Biochemist: The binder covers an arginine-rich helical face and neighbouring loops on its target, an HTH merR-type domain-containing protein from Lactobacillales.

The target sequence is MRHNQSLKQWKNMNSKEISKRTNTPINTIRYFERIGLIPQVKRNRDGLREFNGEDADWICFIKQMREVNLSIEGLIEYVTLSIQPEKTVHARLELLNEQKNELEEQINRLEAAKSELQRRIIIK

The starting minibinder is PTLEERLRQGIDQANQIETELEDIAESGDVDIPAAEDLLSQAQAHMRIAQAIKRRGGLTPQERFLVLLWLDILKEIEVLAKDLIAKAKAAQ

Here is the predicted structure of the unmutated complex.
Amino acid sequence: MRHNQSLKQWKNMNSKEISKRTNTPINTIRYFERIGLIPQVKRNRDGLREFNGEDADWICFIKQMREVNLSIEGLIEYVTLSIQPEKTVHARLELLNEQKNELEEQINRLEAAKSELQRRIIIK
Amino acid sequence: PTLEERLRQGIDQANQIETELEDIAESGDVDIPAAEDLLSQAQAHMRIAQAIKRRGGLTPQERFLVLLWLDILKEIEVLAKDLIAKAKAAQ
Repeated sequence: MRHNQSLKQWKNMNSKEISKRTNTPINTIRYFERIGLIPQVKRNRDGLREFNGEDADWICFIKQMREVNLSIEGLIEYVTLSIQPEKTVHARLELLNEQKNELEEQINRLEAAKSELQRRIIIK
Repeated sequence: PTLEERLRQGIDQANQIETELEDIAESGDVDIPAAEDLLSQAQAHMRIAQAIKRRGGLTPQERFLVLLWLDILKEIEVLAKDLIAKAKAAQ
């Protein structure tokens, strides 16, 4: 009995397991689902959330994008379009490119700041 | 505390109730009195949240928070009622 539950948990994860796997608090994961930052998570026959590897990938992606302050609205739009992946390839690529361009601008600003500090260190 | 702070505290409490209910549901021996207590707590919080919503005069953020709180509580109510019903039928 417990051996089968262990094997099932490895395949699918409950809230505690996905929280540990993604290093993300349970409440944050539930919040992501409720506001559309990740796709809706399947519910098992007892009504409990049943997470899989795709859900873990979504959580880690969103967490990473949020850490660099990418737009919540843009991320929700990307998730929404991803529900119909074959119909939205170009729209999703456009959104990803927009986010990538914003990151490139941030990198450029950070590089400029680093260069100015280095100039002041050399001039002394 | 401000109304926003009270709503956030209510949301935190609802999340805690949801986690406790999930723990009960995943146990091999469902603790029916504990599940009934969690359901009762969620229903009491729903009455409070609904009263705040009916009062009006909420900022957009406060309205968002009270609706989020109610969404969590409604999910808890559905889960708890189903869990209790299934556990009683198995007795």

How are its variants compared?

Structural biologist: Structures and outcomes alike come from computation, with nothing measured in an assay. Each step is ranked against the parent, the best design so far.

Biochemist: Step one puts glutamine in place of Asn15, which touches target Asn27 and Arg30 from helix 1, and tyrosine in place of Leu68, which meets target Tyr31 and Arg34 from helix 3. Is that favourable for binding?

Structural biologist: Yes, it is predicted to be favourable, and this becomes the parent. Gln15 hydrogen-bonds to target Asn27, while Tyr68 keeps leucine's partners, perhaps covering them better with its broad ring. This step cannot separate the two mutations.

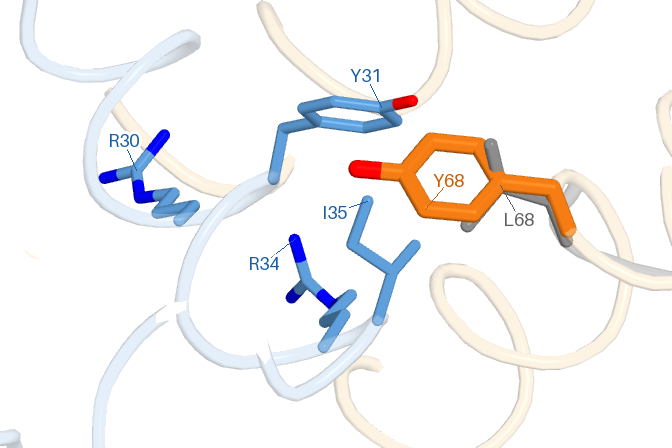
Tyrosine (new, orange) in place of Leu68 (old, gray), with target Arg30, Tyr31, Arg34 and Ile35 in blue. In every panel, a dashed line is a polar contact in that particular model; some don't hold up in repeat predictions, and the text doesn't count them.

Biochemist: On helix 3, Ile72 rests against target Arg34, and Leu79 against target Gly47 and Leu48. Are methionine in place of Ile72 and asparagine in place of Leu79 likely to strengthen binding?

Structural biologist: No, predicted binding is far weaker. No reliable arrangement emerges, so contacts cannot explain it, though polar asparagine may suit that loop poorly.

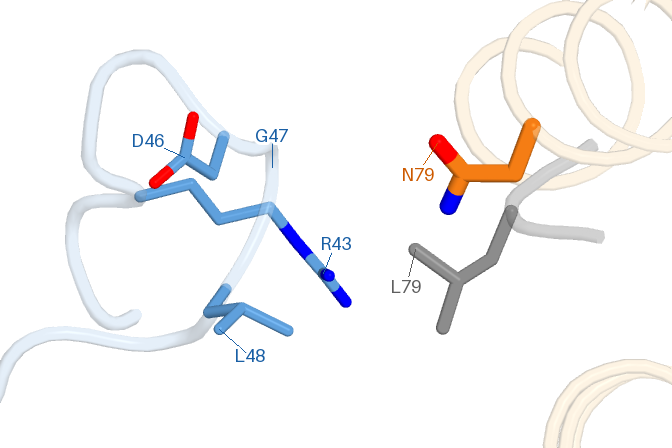
Asparagine in place of Leu79, near target Gly47 and Leu48.

Biochemist: Binder Thr19 hydrogen-bonds to target Arg30, and binder Asp71 grazes target Arg34. Which direction does binding move with serine in place of each?

Structural biologist: Downward, in the prediction. Ser19 has no lasting contact, Ser71 remains marginal, and binder Glu22 loses its hydrogen bond to target Ser15. The lost bonds may explain the decline.

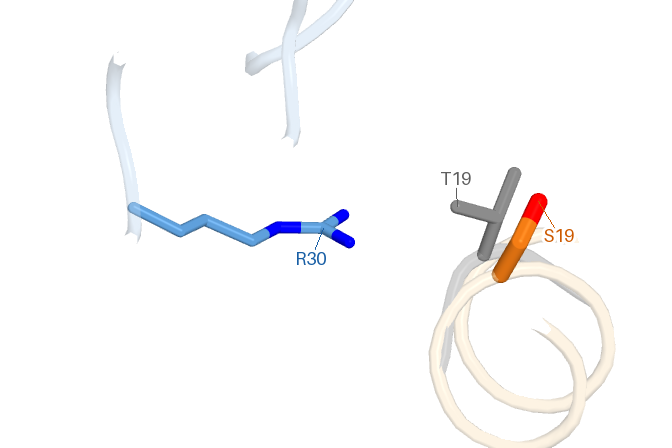
Serine in place of Thr19, near target Arg30.

Biochemist: Glu18, on helix 1, forms salt bridges with target Arg30, Arg34 and Arg49. Could you say whether methionine in its place is favourable?

Structural biologist: It is predicted to be neutral, so the parent stays. Met18 lies against target Arg30 without the bridges, and binder Gln15 shifts its hydrogen bonding from target Asn27 to Arg30, which may compensate.

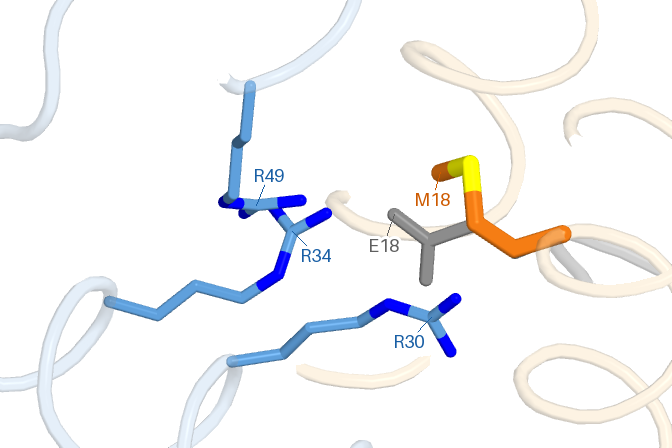
Methionine in place of Glu18, with target Arg30, Arg34 and Arg49.

Biochemist: Is lysine in place of Asp71, which only brushes target Arg34, likely to strengthen binding?

Structural biologist: Yes, the prediction says so, and Lys71 is carried forward. It settles against target Arg34, although binder Phe64 loses touch with target Ile35. Despite the like charges, lysine's long hydrocarbon stem may supply contact that aspartate is too short to make.

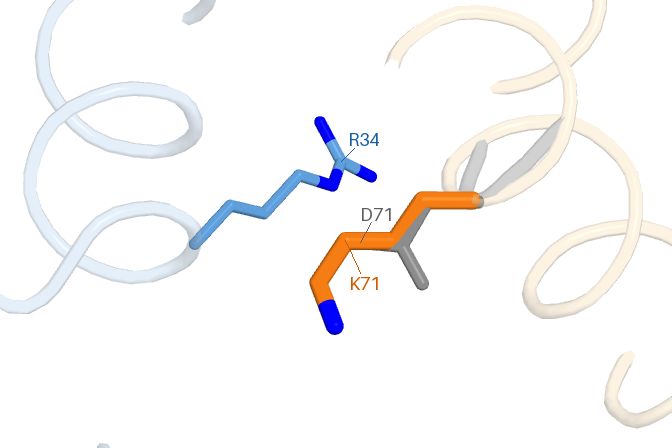
Lysine in place of Asp71, beside target Arg34.

Biochemist: Which way does binding move with asparagine in place of Thr19, the partner of target Arg30, and valine in place of Ala25, which touches target Leu48 from helix 1?

Structural biologist: Upward, as modelled, and both join the parent. Asn19 keeps the hydrogen bond, and Val25 reaches target Asp46 as well as Leu48. Binder Phe64 gains target Tyr31, and binder Tyr68 gains target Ile35. Broader packing plausibly outweighs two costs: binder Glu26 loses its hydrogen bond to target Asn14, and binder Glu75 nears the like-charged target Glu33.

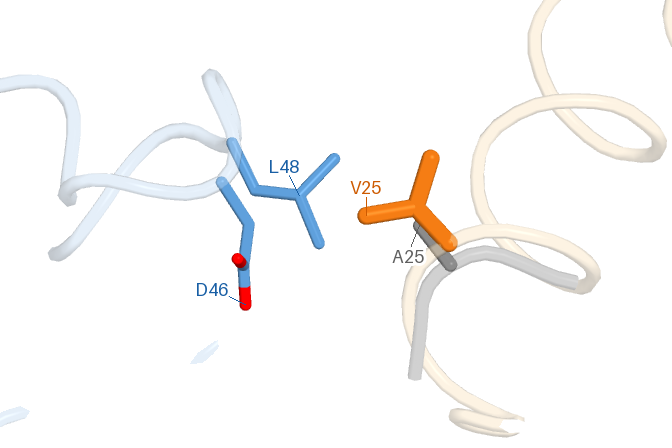
Valine in place of Ala25, with target Asp46 and Leu48.

Biochemist: Take glutamine in place of Glu18, which bridges the target arginines, and histidine in place of Val25, which meets target Asp46 and Leu48. Is that favourable?

Structural biologist: No, it is computed to be very unfavourable, with no dependable complex to inspect. Since uncharged methionine is tolerated at position 18, I suspect the bulky histidine, but neither mutation is isolated.

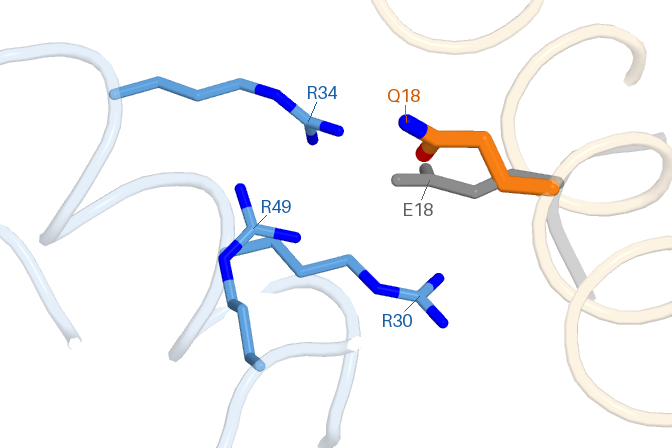
Glutamine in place of Glu18, overlaid on the parent's pose, with target Arg30, Arg34 and Arg49.

Biochemist: Is binding likely to strengthen with aspartate in place of both that bridging Glu18 and Tyr68, which covers target Tyr31, Arg34 and Ile35?

Structural biologist: No, it is expected to weaken greatly. The binder's placement is too uncertain to give contacts. Short acids may lack both glutamate's reach and tyrosine's surface.

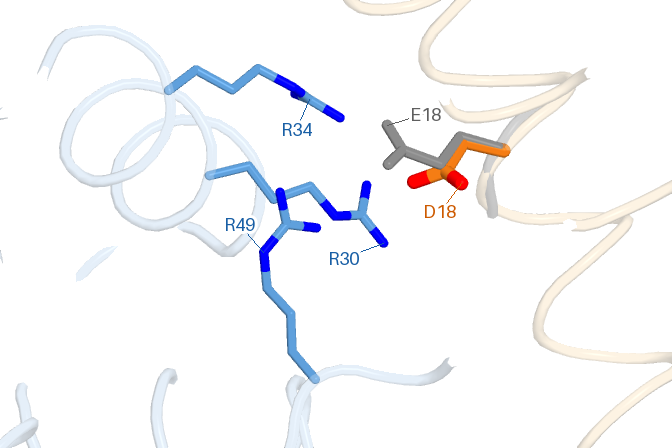
Aspartate in place of Glu18, overlaid on the parent's pose, with target Arg30, Arg34 and Arg49.

Biochemist: Binder Val25 touches target Asp46 and Leu48, while Glu75 on helix 3 forms salt bridges with target Arg34, Arg43 and Arg49. Where does binding go with alanine in place of Val25 and phenylalanine in place of Glu75?

Structural biologist: Steeply downward in the prediction, leaving no trustworthy interface. Earlier parents tolerate Ala25, so removing the acid from the arginine cluster is the likelier cause.

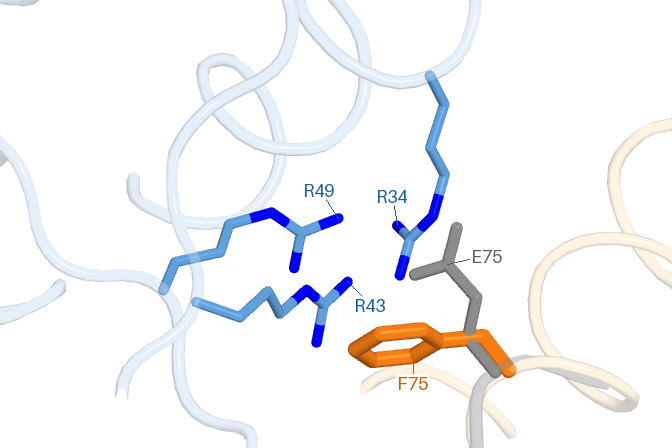
Phenylalanine in place of Glu75, overlaid on the parent's pose, with target Arg34, Arg43 and Arg49.

Biochemist: Consider aspartate in place of Tyr68, over target Tyr31, Arg34 and Ile35, with valine in place of Leu79, against target Gly47 and Leu48. Is that favourable?

Structural biologist: No, it is modelled as strongly unfavourable. Asp68 forms a salt bridge with target Arg34 as binder Glu18 loses its own, and it gives up target Tyr31 and Ile35. Val79 reaches only target Gly47. The new charge pair apparently cannot replace the lost nonpolar contact.

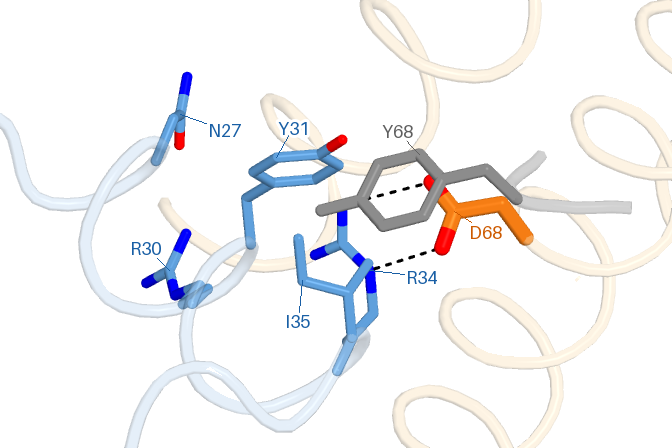
Aspartate in place of Tyr68, near target Tyr31, Arg34 and Ile35.

Biochemist: On helix 1, Glu22 pairs with target Arg30 and, like Val25, leans on target Leu48. Are tryptophan in place of Glu22 and histidine in place of Val25 likely to strengthen binding?

Structural biologist: No, predicted binding is much weaker. Both rings touch target Leu48, and His25 hydrogen-bonds to the backbone of target Asp46. But position 22 loses its salt bridge, binder Glu18 its bridge to target Arg49, and binder Gln15 its bond to target Asn27. The added bulk may disturb this polar network.

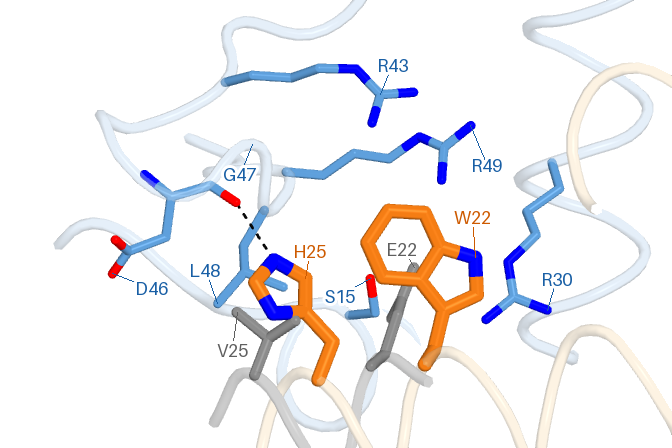
Tryptophan in place of Glu22 and histidine in place of Val25, near target Arg30, Asp46, Leu48 and Arg49.

Biochemist: Which direction does binding move with arginine in place of Lys71, which lies along target Arg34?

Structural biologist: It stays about flat in the prediction, so lysine remains. Arg71 hydrogen-bonds to the backbone of target Arg34 but brings like charges close, and binder Gln15, Tyr68 and Ile72 lose some contact. Gains and losses seem to cancel.

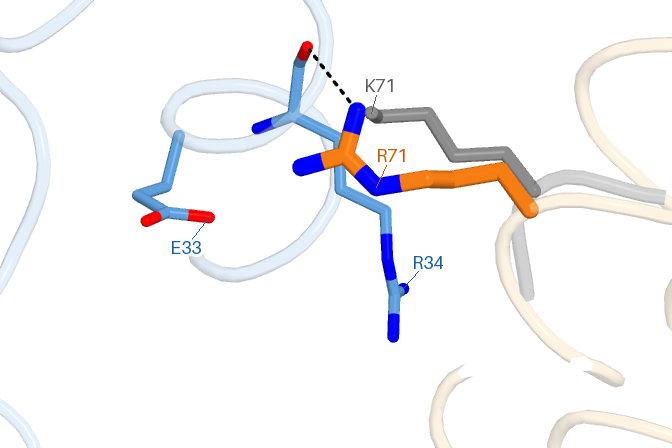
Arginine in place of Lys71, with target Glu33 and Arg34.

Biochemist: On helix 3, Phe64 touches target Tyr31 and Ile35, and Leu79 target Gly47 and Leu48. Are valine in place of Phe64 and glutamine in place of Leu79 favourable?

Structural biologist: No, they are predicted to be highly unfavourable. Val64 makes no consistent contact, and Gln79 trades packing for a hydrogen bond to the backbone of target Gly47. Losing hydrophobic contact probably outweighs that bond and a new salt bridge between binder Glu26 and target Lys16.

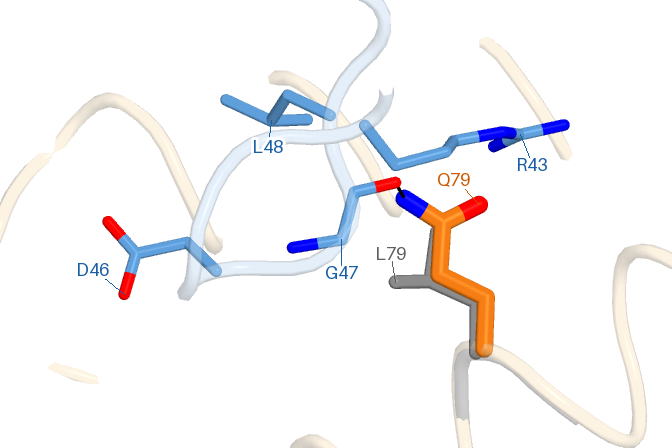
Glutamine in place of Leu79, near target Gly47 and Leu48.

Biochemist: Is asparagine in place of Gln15, which hydrogen-bonds to target Asn27, likely to strengthen binding?

Structural biologist: No, it is computed as neutral, and glutamine stays. Asn15 touches target Asn27 without the bond, while binder Glu22 and Glu26 gain bonds to target Ser15 and Asn14, respectively. This hints that Tyr68 matters more in step one.

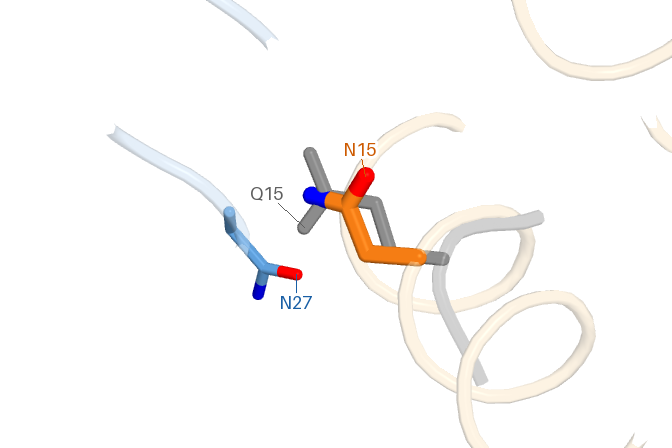
Asparagine in place of Gln15, beside target Asn27.

Biochemist: Where does binding go with threonine in place of Gln15, at target Asn27, and glycine in place of Leu79, at target Gly47 and Leu48?

Structural biologist: Sharply downward, as modelled. Thr15 still touches target Asn27, but Gly79 has no stable hold on the loop. Glycine lacks a side chain and tends to loosen helices, making it the likelier cause.

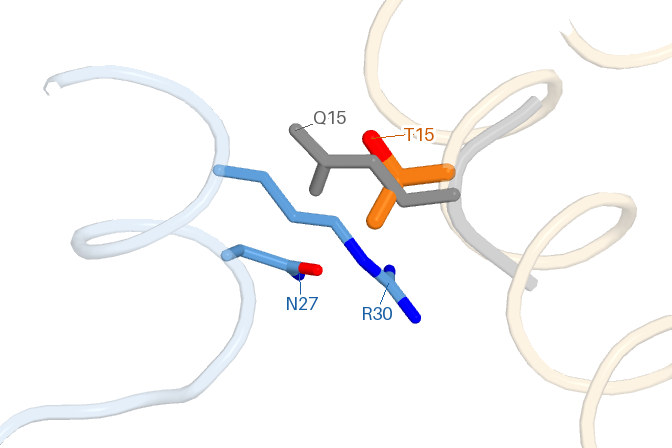
Threonine in place of Gln15, with target Asn27 and Arg30.

Biochemist: Asp29 sits in a binder loop without persistent target contact. Is asparagine in its place favourable?

Structural biologist: Neither favourable nor harmful in the prediction, so the parent stands. Asn29 also makes no lasting contact, which probably explains it.

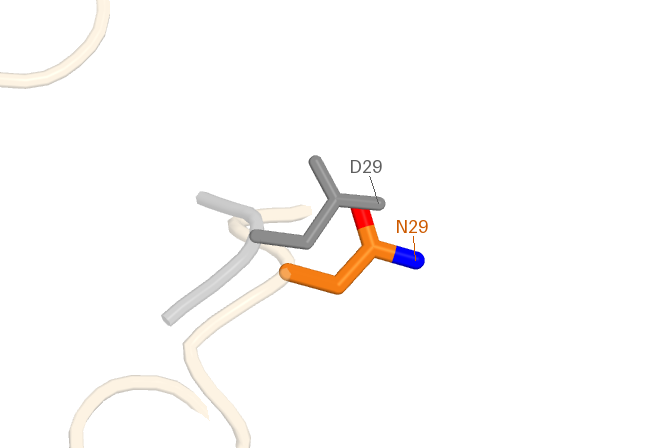
Asparagine in place of Asp29, with no target residue close enough to draw.

Biochemist: Which design ranks best overall?

Structural biologist: The one from step six, with Gln15, Asn19, Val25, Tyr68 and Lys71. It ranks far above the start, and its interface is confidently predicted.

Its sequence is PTLEERLRQGIDQAQQIENELEDIVESGDVDIPAAEDLLSQAQAHMRIAQAIKRRGGLTPQERFLVLYWLKILKEIEVLAKDLIAKAKAAQ

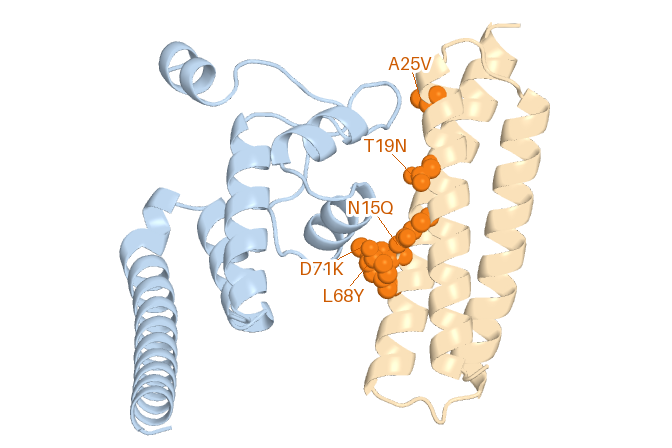
The final complex, target pale blue and binder pale orange, with side chains that differ from the start as orange spheres.

Biochemist: What does this target want from a binder?

Structural biologist: The predictions favour acids facing the target's arginines, flanked by hydrophobic contact. Binder Glu18, Glu22 and Glu75 supply the charge, though position 18 tolerates methionine. Aromatic binder Phe64 and Tyr68 cover target Tyr31 and Ile35, while aliphatic binder Val25 and Leu79 meet the loop around target Leu48. A long lysine or arginine suits binder position 71, and amides suit 15 and 19.

They disfavour small or polar replacements for binder Leu79, loss of the aromatic rings or Glu75, and bulky rings at 22 and 25. Those warnings all come from paired mutations, so each position's share remains an inference.